# Side-chain changes in a minibinder against NrdH-redoxin

A loop tryptophan, flanked by a phenylalanine and an arginine, marked the site on the target, NrdH-redoxin from Actinomycetes. Structures and outcomes alike came from computer prediction, and binding was never measured.

Target sequence: MVAKTSHERGLRTVDSVTETNESPGARVLLLGRPGCHLCDDARAVVAAVCAELGVGWTERSIDGDPELQRRYGEQIPVTFVDGAQHDFWRVDADRLRRALTGAL

Starting minibinder, 92 residues: SSLEELKKRLIEAVRKMERGELEAAEIFIAALRGLAKHEEGEKVLKEVAEELKKEGLIEYAMPGAEHIAMNSEDEKRKKAAKKFLEFLKAAQ

In the starting model, the binder's first two helices lay against target Phe88 and Trp89, while helices 2, 4 and 5 met the target stretch from Glu74 to Ile76. Each trial mutated the best binder so far, called the reference, and was compared with it.

## The aromatic patch at Phe88 and Trp89

Trial 1, Phe28Lys, replaced a helix 2 ring that rested against target Trp89. The variant underperformed in silico and could not be placed reliably on the target. A flexible, charged chain was probably a poor substitute for a flat, nonpolar surface beside the indole.

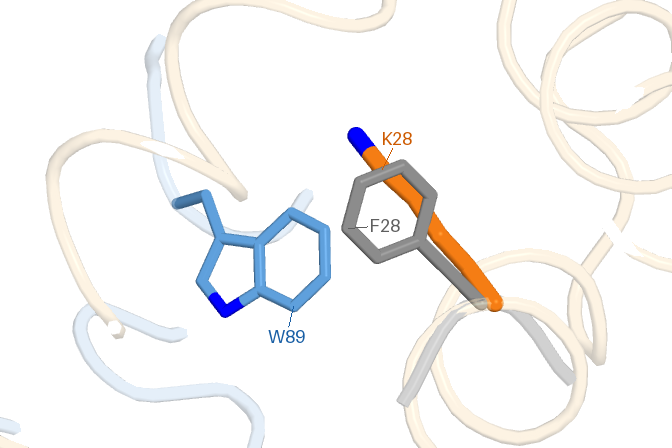
Phe28Lys near target Trp89, with the variant laid onto the earlier pose and the old side chain in gray, the new in orange and target residues in blue. Here and below, any dashes link polar atoms that lie close in one sampled model; the text follows the consensus of the predictions, so the two can differ.

In trial 2, Ala25Val enlarged a helix 2 residue that touched target Gln75, Phe88 and Trp89. It performed about as well as the reference and was not kept. Valine met the same partners, suggesting that its extra methyl groups fitted but added little.

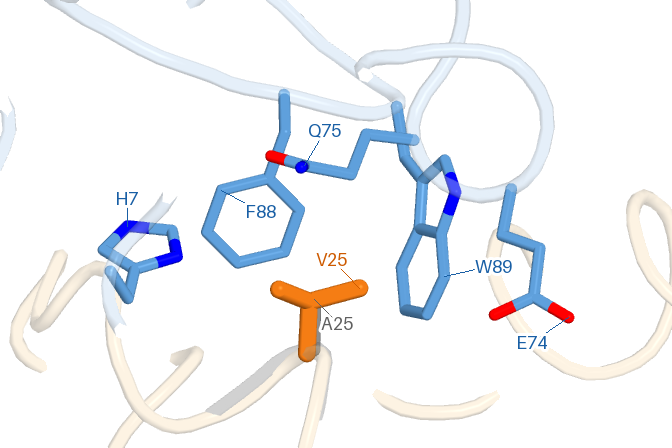
Ala25Val near target Gln75, Phe88 and Trp89, with the old binder laid onto the new pose.

Trial 3 combined Leu22Glu, at a loop residue lying against target Gln85 and Phe88, with Phe28Ile, at the ring contacting target Trp89. The pair underperformed in silico, leaving the binding arrangement uncertain. Either the new charge or the lost ring could have disturbed the nonpolar packing.

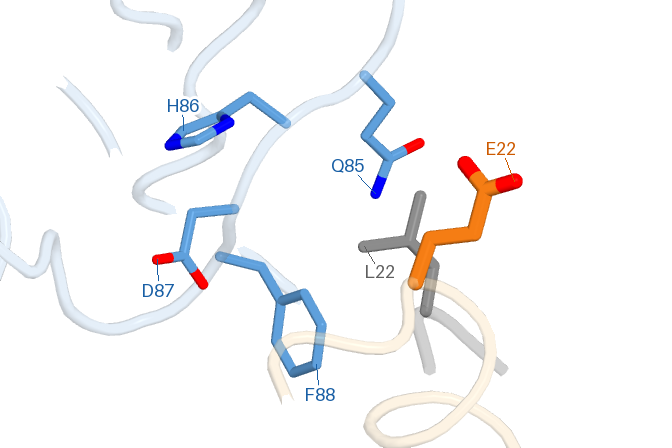
Leu22Glu with target Gln85, His86, Asp87 and Phe88.

Trial 4 introduced Ala24Tyr in helix 2, where alanine had only grazed target Phe88. It outperformed the starting design in silico and became the reference. The tyrosine lay against target Phe88 and formed hydrogen bonds to that residue's backbone and to target Asp87. Its reach and polar tip probably suited a spot where aromatic and acidic groups adjoined.

Elsewhere, the backbone of binder Met17 gained a hydrogen bond to target Arg95, and binder Arg77 settled against target Glu74. Binder Leu22 lost its packing with target Gln85 and Phe88, and binder His67 lost its hydrogen bond to the target Glu74 backbone.

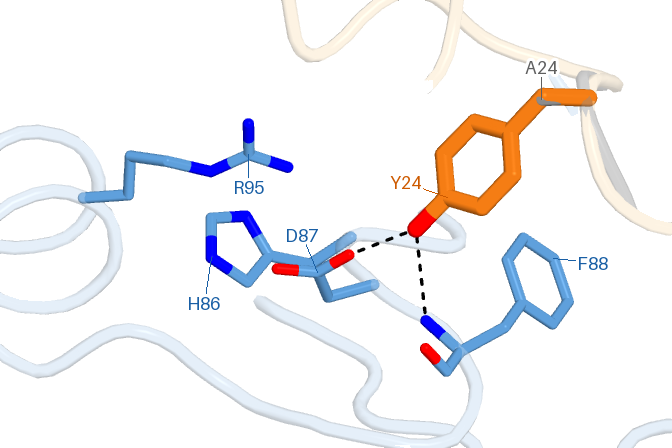
Ala24Tyr near target Asp87, Phe88 and Arg95, with the old binder laid onto the new pose.

## Around Trp89 and along the rim

Trial 5 paired Gly64Ser with Arg77Gln. The glycine, in helix 4, made slight contact with target Trp89, and the arginine, in helix 5, lay against target Glu74 in a salt bridge. This variant underperformed greatly in silico and gave no dependable complex. Crowding near the tryptophan and loss of the charge pair were both plausible causes, but could not be separated.

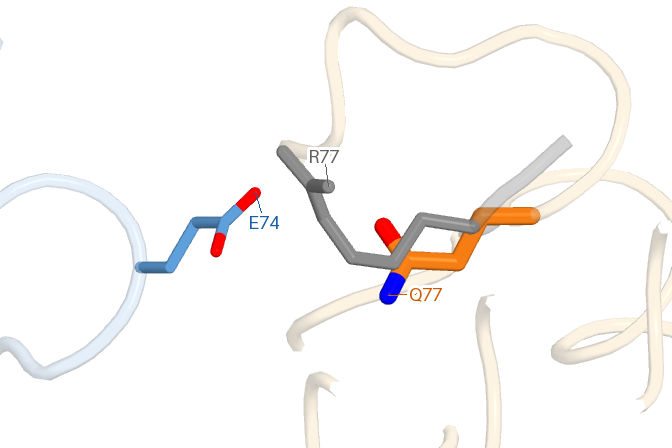
Arg77Gln with target Glu74.

Met17Leu, in trial 6, altered a helix 1 residue that contacted target Trp89 and, through its backbone, target Arg95. It underperformed by a wide margin, with no clear placement on the target. Since both side chains are hydrophobic, the length and flexibility of methionine may have allowed a fit that branched leucine could not reproduce.

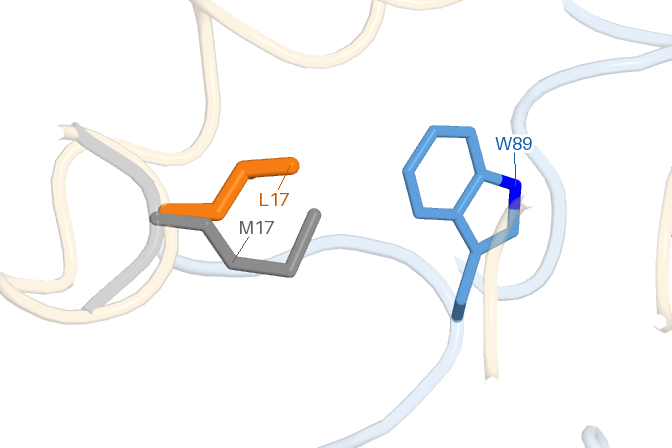
Met17Leu beside target Trp89, with the variant laid onto the earlier pose.

Trial 7 made Leu22Tyr at a loop position that now only brushed target Gln85. In silico, the variant strongly underperformed, and its orientation was unresolved. The ring may have been too bulky for the loop, although leucine's slight contact did little to explain the loss.

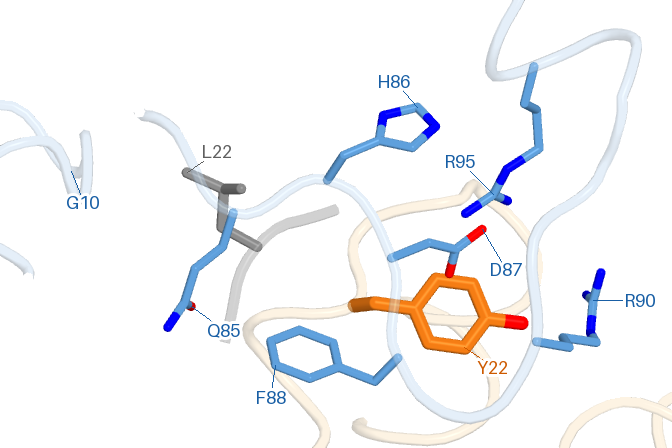
Leu22Tyr near target Gln85, His86, Asp87 and Phe88, with the variant laid onto the earlier pose.

In trial 8, Ala25His changed the small residue nestled against target Phe88 and Trp89. It underperformed severely, and no reliable interface emerged. Given that valine had been tolerated in the starting design, the space probably admitted a small nonpolar group but not a larger, polar ring.

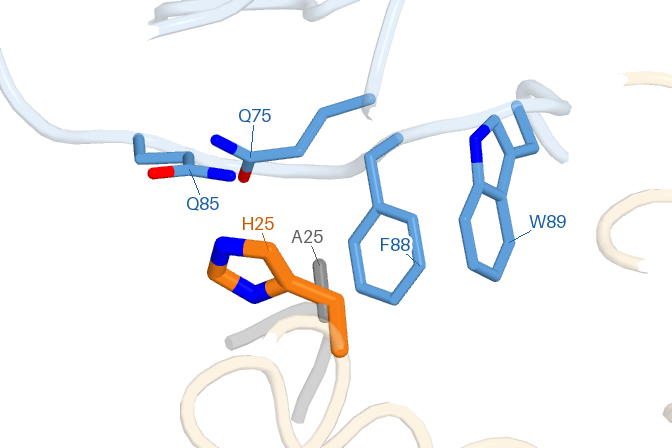
Ala25His with target Gln75, Gln85, Phe88 and Trp89.

Trial 9 tested Pro63Tyr in helix 4, where the proline leaned on target Trp89. The result was a large underperformance in silico, without a trustworthy bound structure. Added bulk or the loss of proline's backbone constraint may have been responsible.

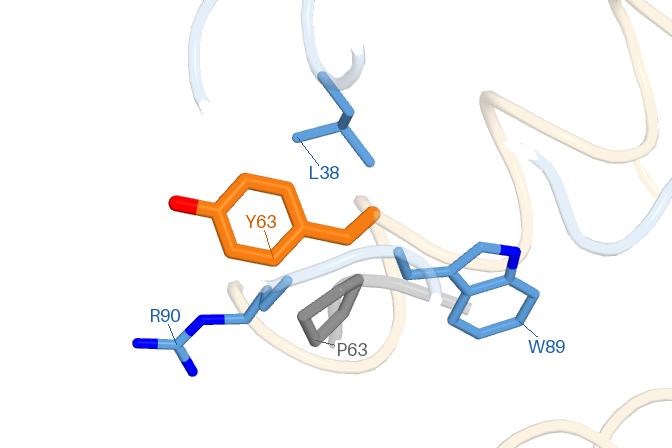
Pro63Tyr with target Leu38, Trp89 and Arg90.

Glu73Lys, in trial 10, reversed the charge of a binder loop residue that had no persistent contact with the target. It outperformed the reference in silico and was carried forward alongside Tyr24. Lysine found no steady partner either, so contacts did not explain the gain. A more favorable charge balance with acidic target residues such as Glu74 was one possibility.

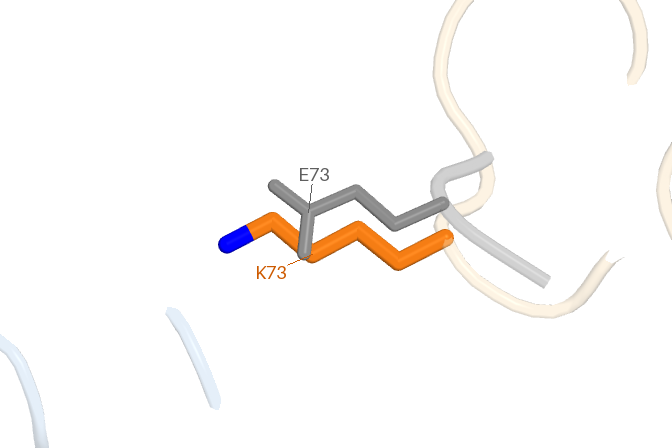
Glu73Lys, with no target residue close enough to be drawn.

## Hydrogen-bonding sites and the periphery

Trial 11 made His67Ser in helix 4. The histidine had hydrogen-bonded to the backbone of target Gly73 while fitting against target Glu74, Ile76 and Trp89. The variant underperformed heavily in silico. Serine bonded to the backbone of target Glu74 and Ile76 but lacked the ring's packing, suggesting that hydrogen bonds alone were insufficient here.

Binder Ile68, Met70 and Asn71 gained contacts with target Glu74, Cys36 and Arg33, respectively. Meanwhile, binder Met17 and Tyr24 lost their hydrogen bonds to the target, as though the binder had shifted.

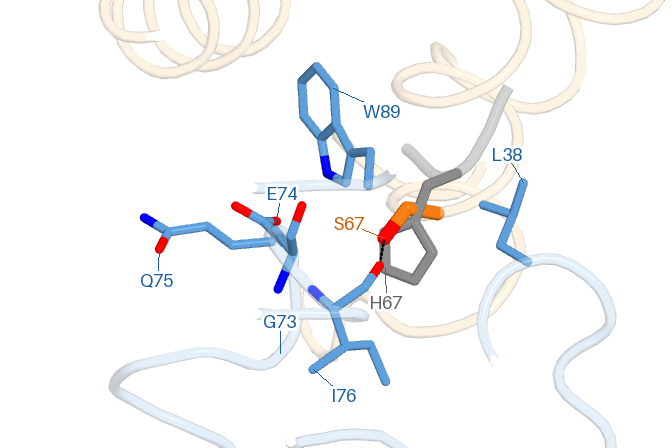
His67Ser with target Gly73, Glu74, Ile76 and Trp89.

In trial 12, Tyr24Arg replaced the ring that lay against target Phe88 and Trp89 and hydrogen-bonded to target Asp87 and the Phe88 backbone. It greatly underperformed, and the complex was poorly defined. Although arginine can pair with aspartate, this position appeared to favor the shape and hydroxyl of tyrosine over a complementary charge.

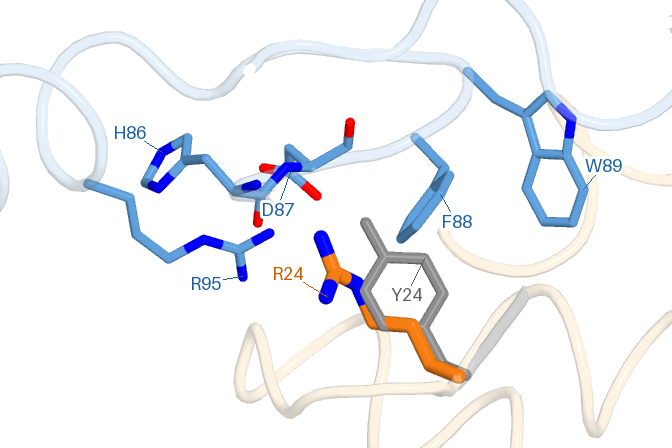
Tyr24Arg near target Asp87, Phe88, Trp89 and Arg95, with the variant laid onto the earlier pose.

Trial 13 placed Ala91Leu in helix 5, at a residue with no lasting target contact. In silico, it underperformed by a large margin. Leucine also made no steady contact, so the interface offered no explanation, though an effect on the binder's own fold was conceivable.

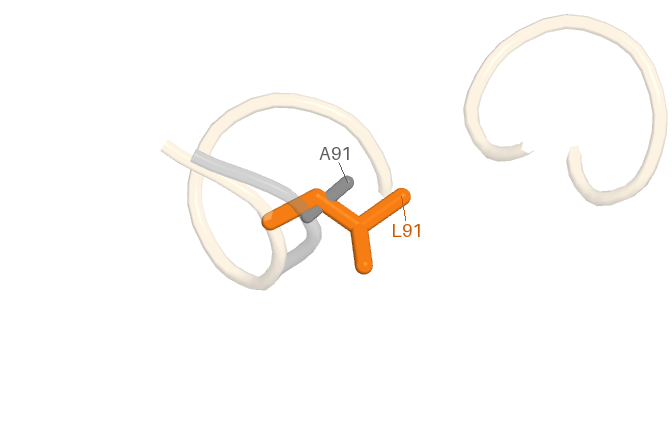
Ala91Leu, with no target residue near enough to be shown.

Trial 14, Glu26Lys, reversed a helix 2 charge in marginal contact with target Gln75. The variant underperformed sharply and had no well-defined position on the target. Repulsion from nearby target Arg9 might have contributed, but no direct contact supported that reading.

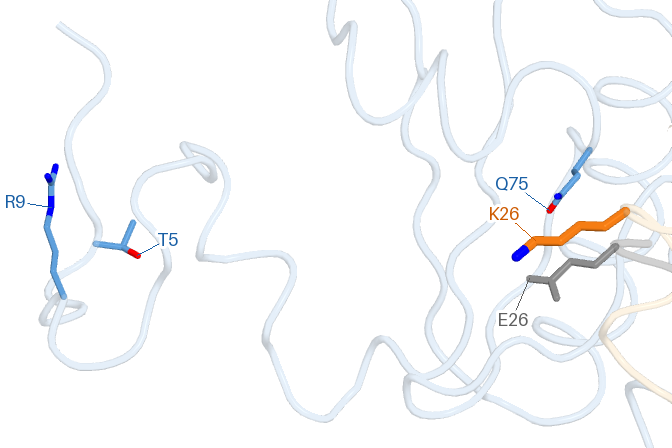
Glu26Lys with target Thr5, Arg9 and Gln75.

Glu18Trp followed in trial 15, at a helix 1 residue whose backbone hydrogen-bonded to target Arg95. It strongly underperformed in silico, yielding no credible bound arrangement. A backbone bond needs no particular side chain, so the likelier causes were the indole's bulk or the removal of a negative charge near the arginine.

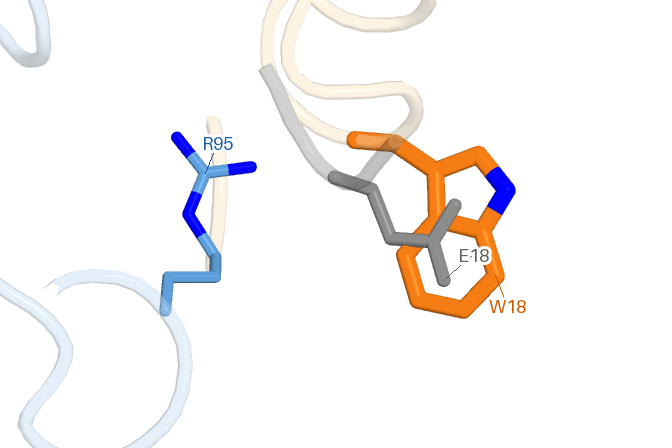
Glu18Trp with target Arg95.

## The stretch from Gly73 to Ile76 of the target

Trial 16 combined Met70Lys, at a helix 4 residue then lacking a steady partner, with Arg77Leu, at the residue that packed and formed a salt bridge with target Glu74. Together they outperformed the reference in silico, and both were kept. Binder Lys70 only skimmed target His37, while Leu77 rested against target Glu74.

Binder Arg33 now supplied the salt bridge to that glutamate, and binder Ile29 gained contact with target Gln75. Packing was lost between binder Pro63 and target Trp89, and between binder Ser72 and target Glu74. The gain may have come from a division of roles, with leucine covering the glutamate's nonpolar stem and Arg33 meeting its charge, but this trial alone could not credit either mutation.

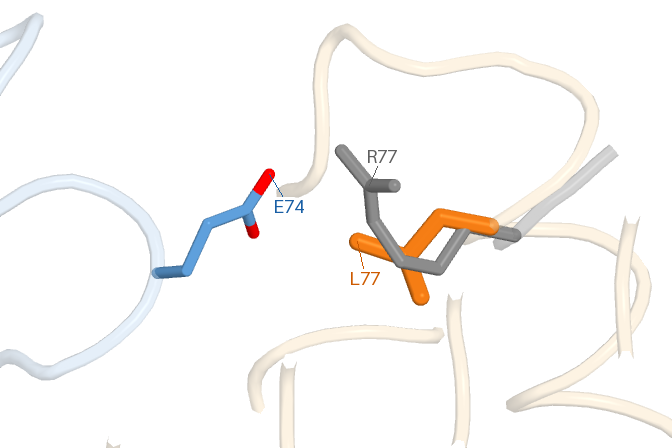
Arg77Leu with target Glu74.

Trial 17, Leu77Arg, exchanged the leucine lying against target Glu74 for the original arginine while retaining Lys70. The reversion underperformed in silico. Arg77 recovered its salt bridge, but binder Arg33 lost its own, and binder Ile29 no longer met target Gln75. This isolated a benefit of leucine in this background, probably because it let helix 2 engage the target more fully.

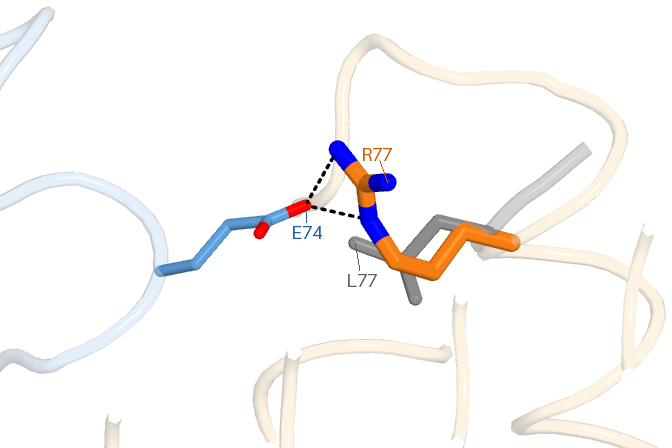
Leu77Arg with target Glu74.

Trial 18 applied His67Ser to the updated reference, in which histidine bonded to the backbone of target Gly73 and Ile76 and lay against target Glu74, Ile76 and Trp89. The variant underperformed greatly in silico. Serine kept only the Ile76 hydrogen bond, and binder Met17 and Tyr24 again lost their hydrogen bonds. New contacts of binder Leu22 with target Asp87 and binder Ser72 with target Glu74 did not compensate. The repeated pattern suggested that the histidine ring helped align the whole interface.

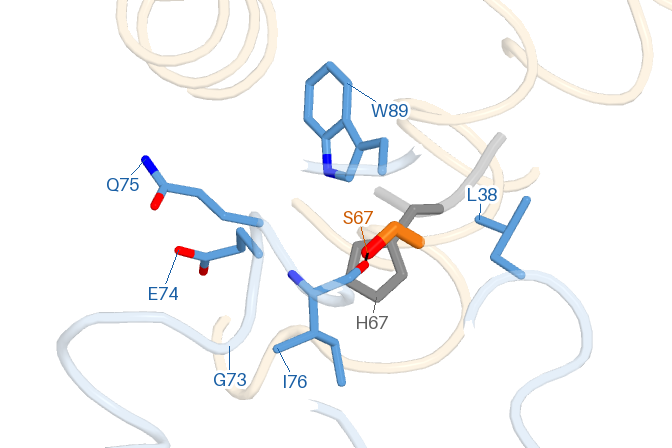
His67Ser with target Leu38, Gly73, Glu74, Gln75, Ile76 and Trp89.

## The interface as a whole

The best design was that of trial 16, carrying Ala24Tyr, Met70Lys, Glu73Lys and Arg77Leu. It far outperformed the starting design in silico, and its interface was predicted with confidence.

Final sequence: SSLEELKKRLIEAVRKMERGELEYAEIFIAALRGLAKHEEGEKVLKEVAEELKKEGLIEYAMPGAEHIAKNSKDEKLKKAAKKFLEFLKAAQ

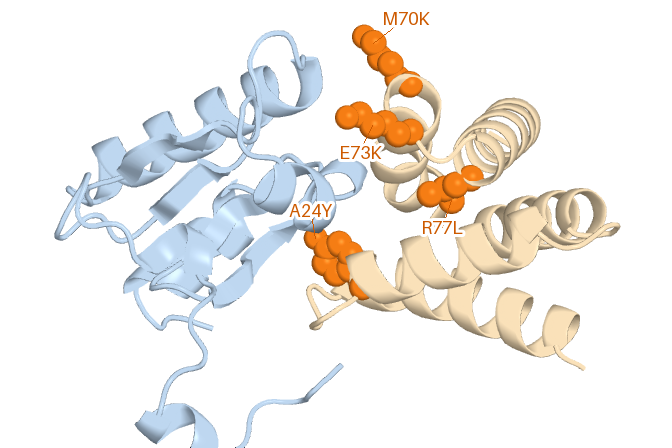
The final complex, with the target in pale blue, the binder in pale orange and side chains that differ from the start as orange spheres.

The predictions favored a close nonpolar fit around target Trp89, built from a flexible methionine at binder position 17, a small residue at 25, phenylalanine at 28 and the untested isoleucine at 29. On either side, they favored rings that both packed and formed hydrogen bonds: binder Tyr24 against target Asp87 and Phe88, and binder His67 against target Gly73, Glu74 and Ile76. Target Glu74 was best served by leucine at binder position 77, with a salt bridge from binder Arg33 and a hydrogen bond from binder Ser72. Lysine was preferred to glutamate at binder position 73, for reasons the contacts did not reveal.

The models disfavored large rings at binder positions 18, 22, 25 and 63, positive charges at 24, 26 and 28, leucine at 17 or 91, and a short polar side chain in place of His67.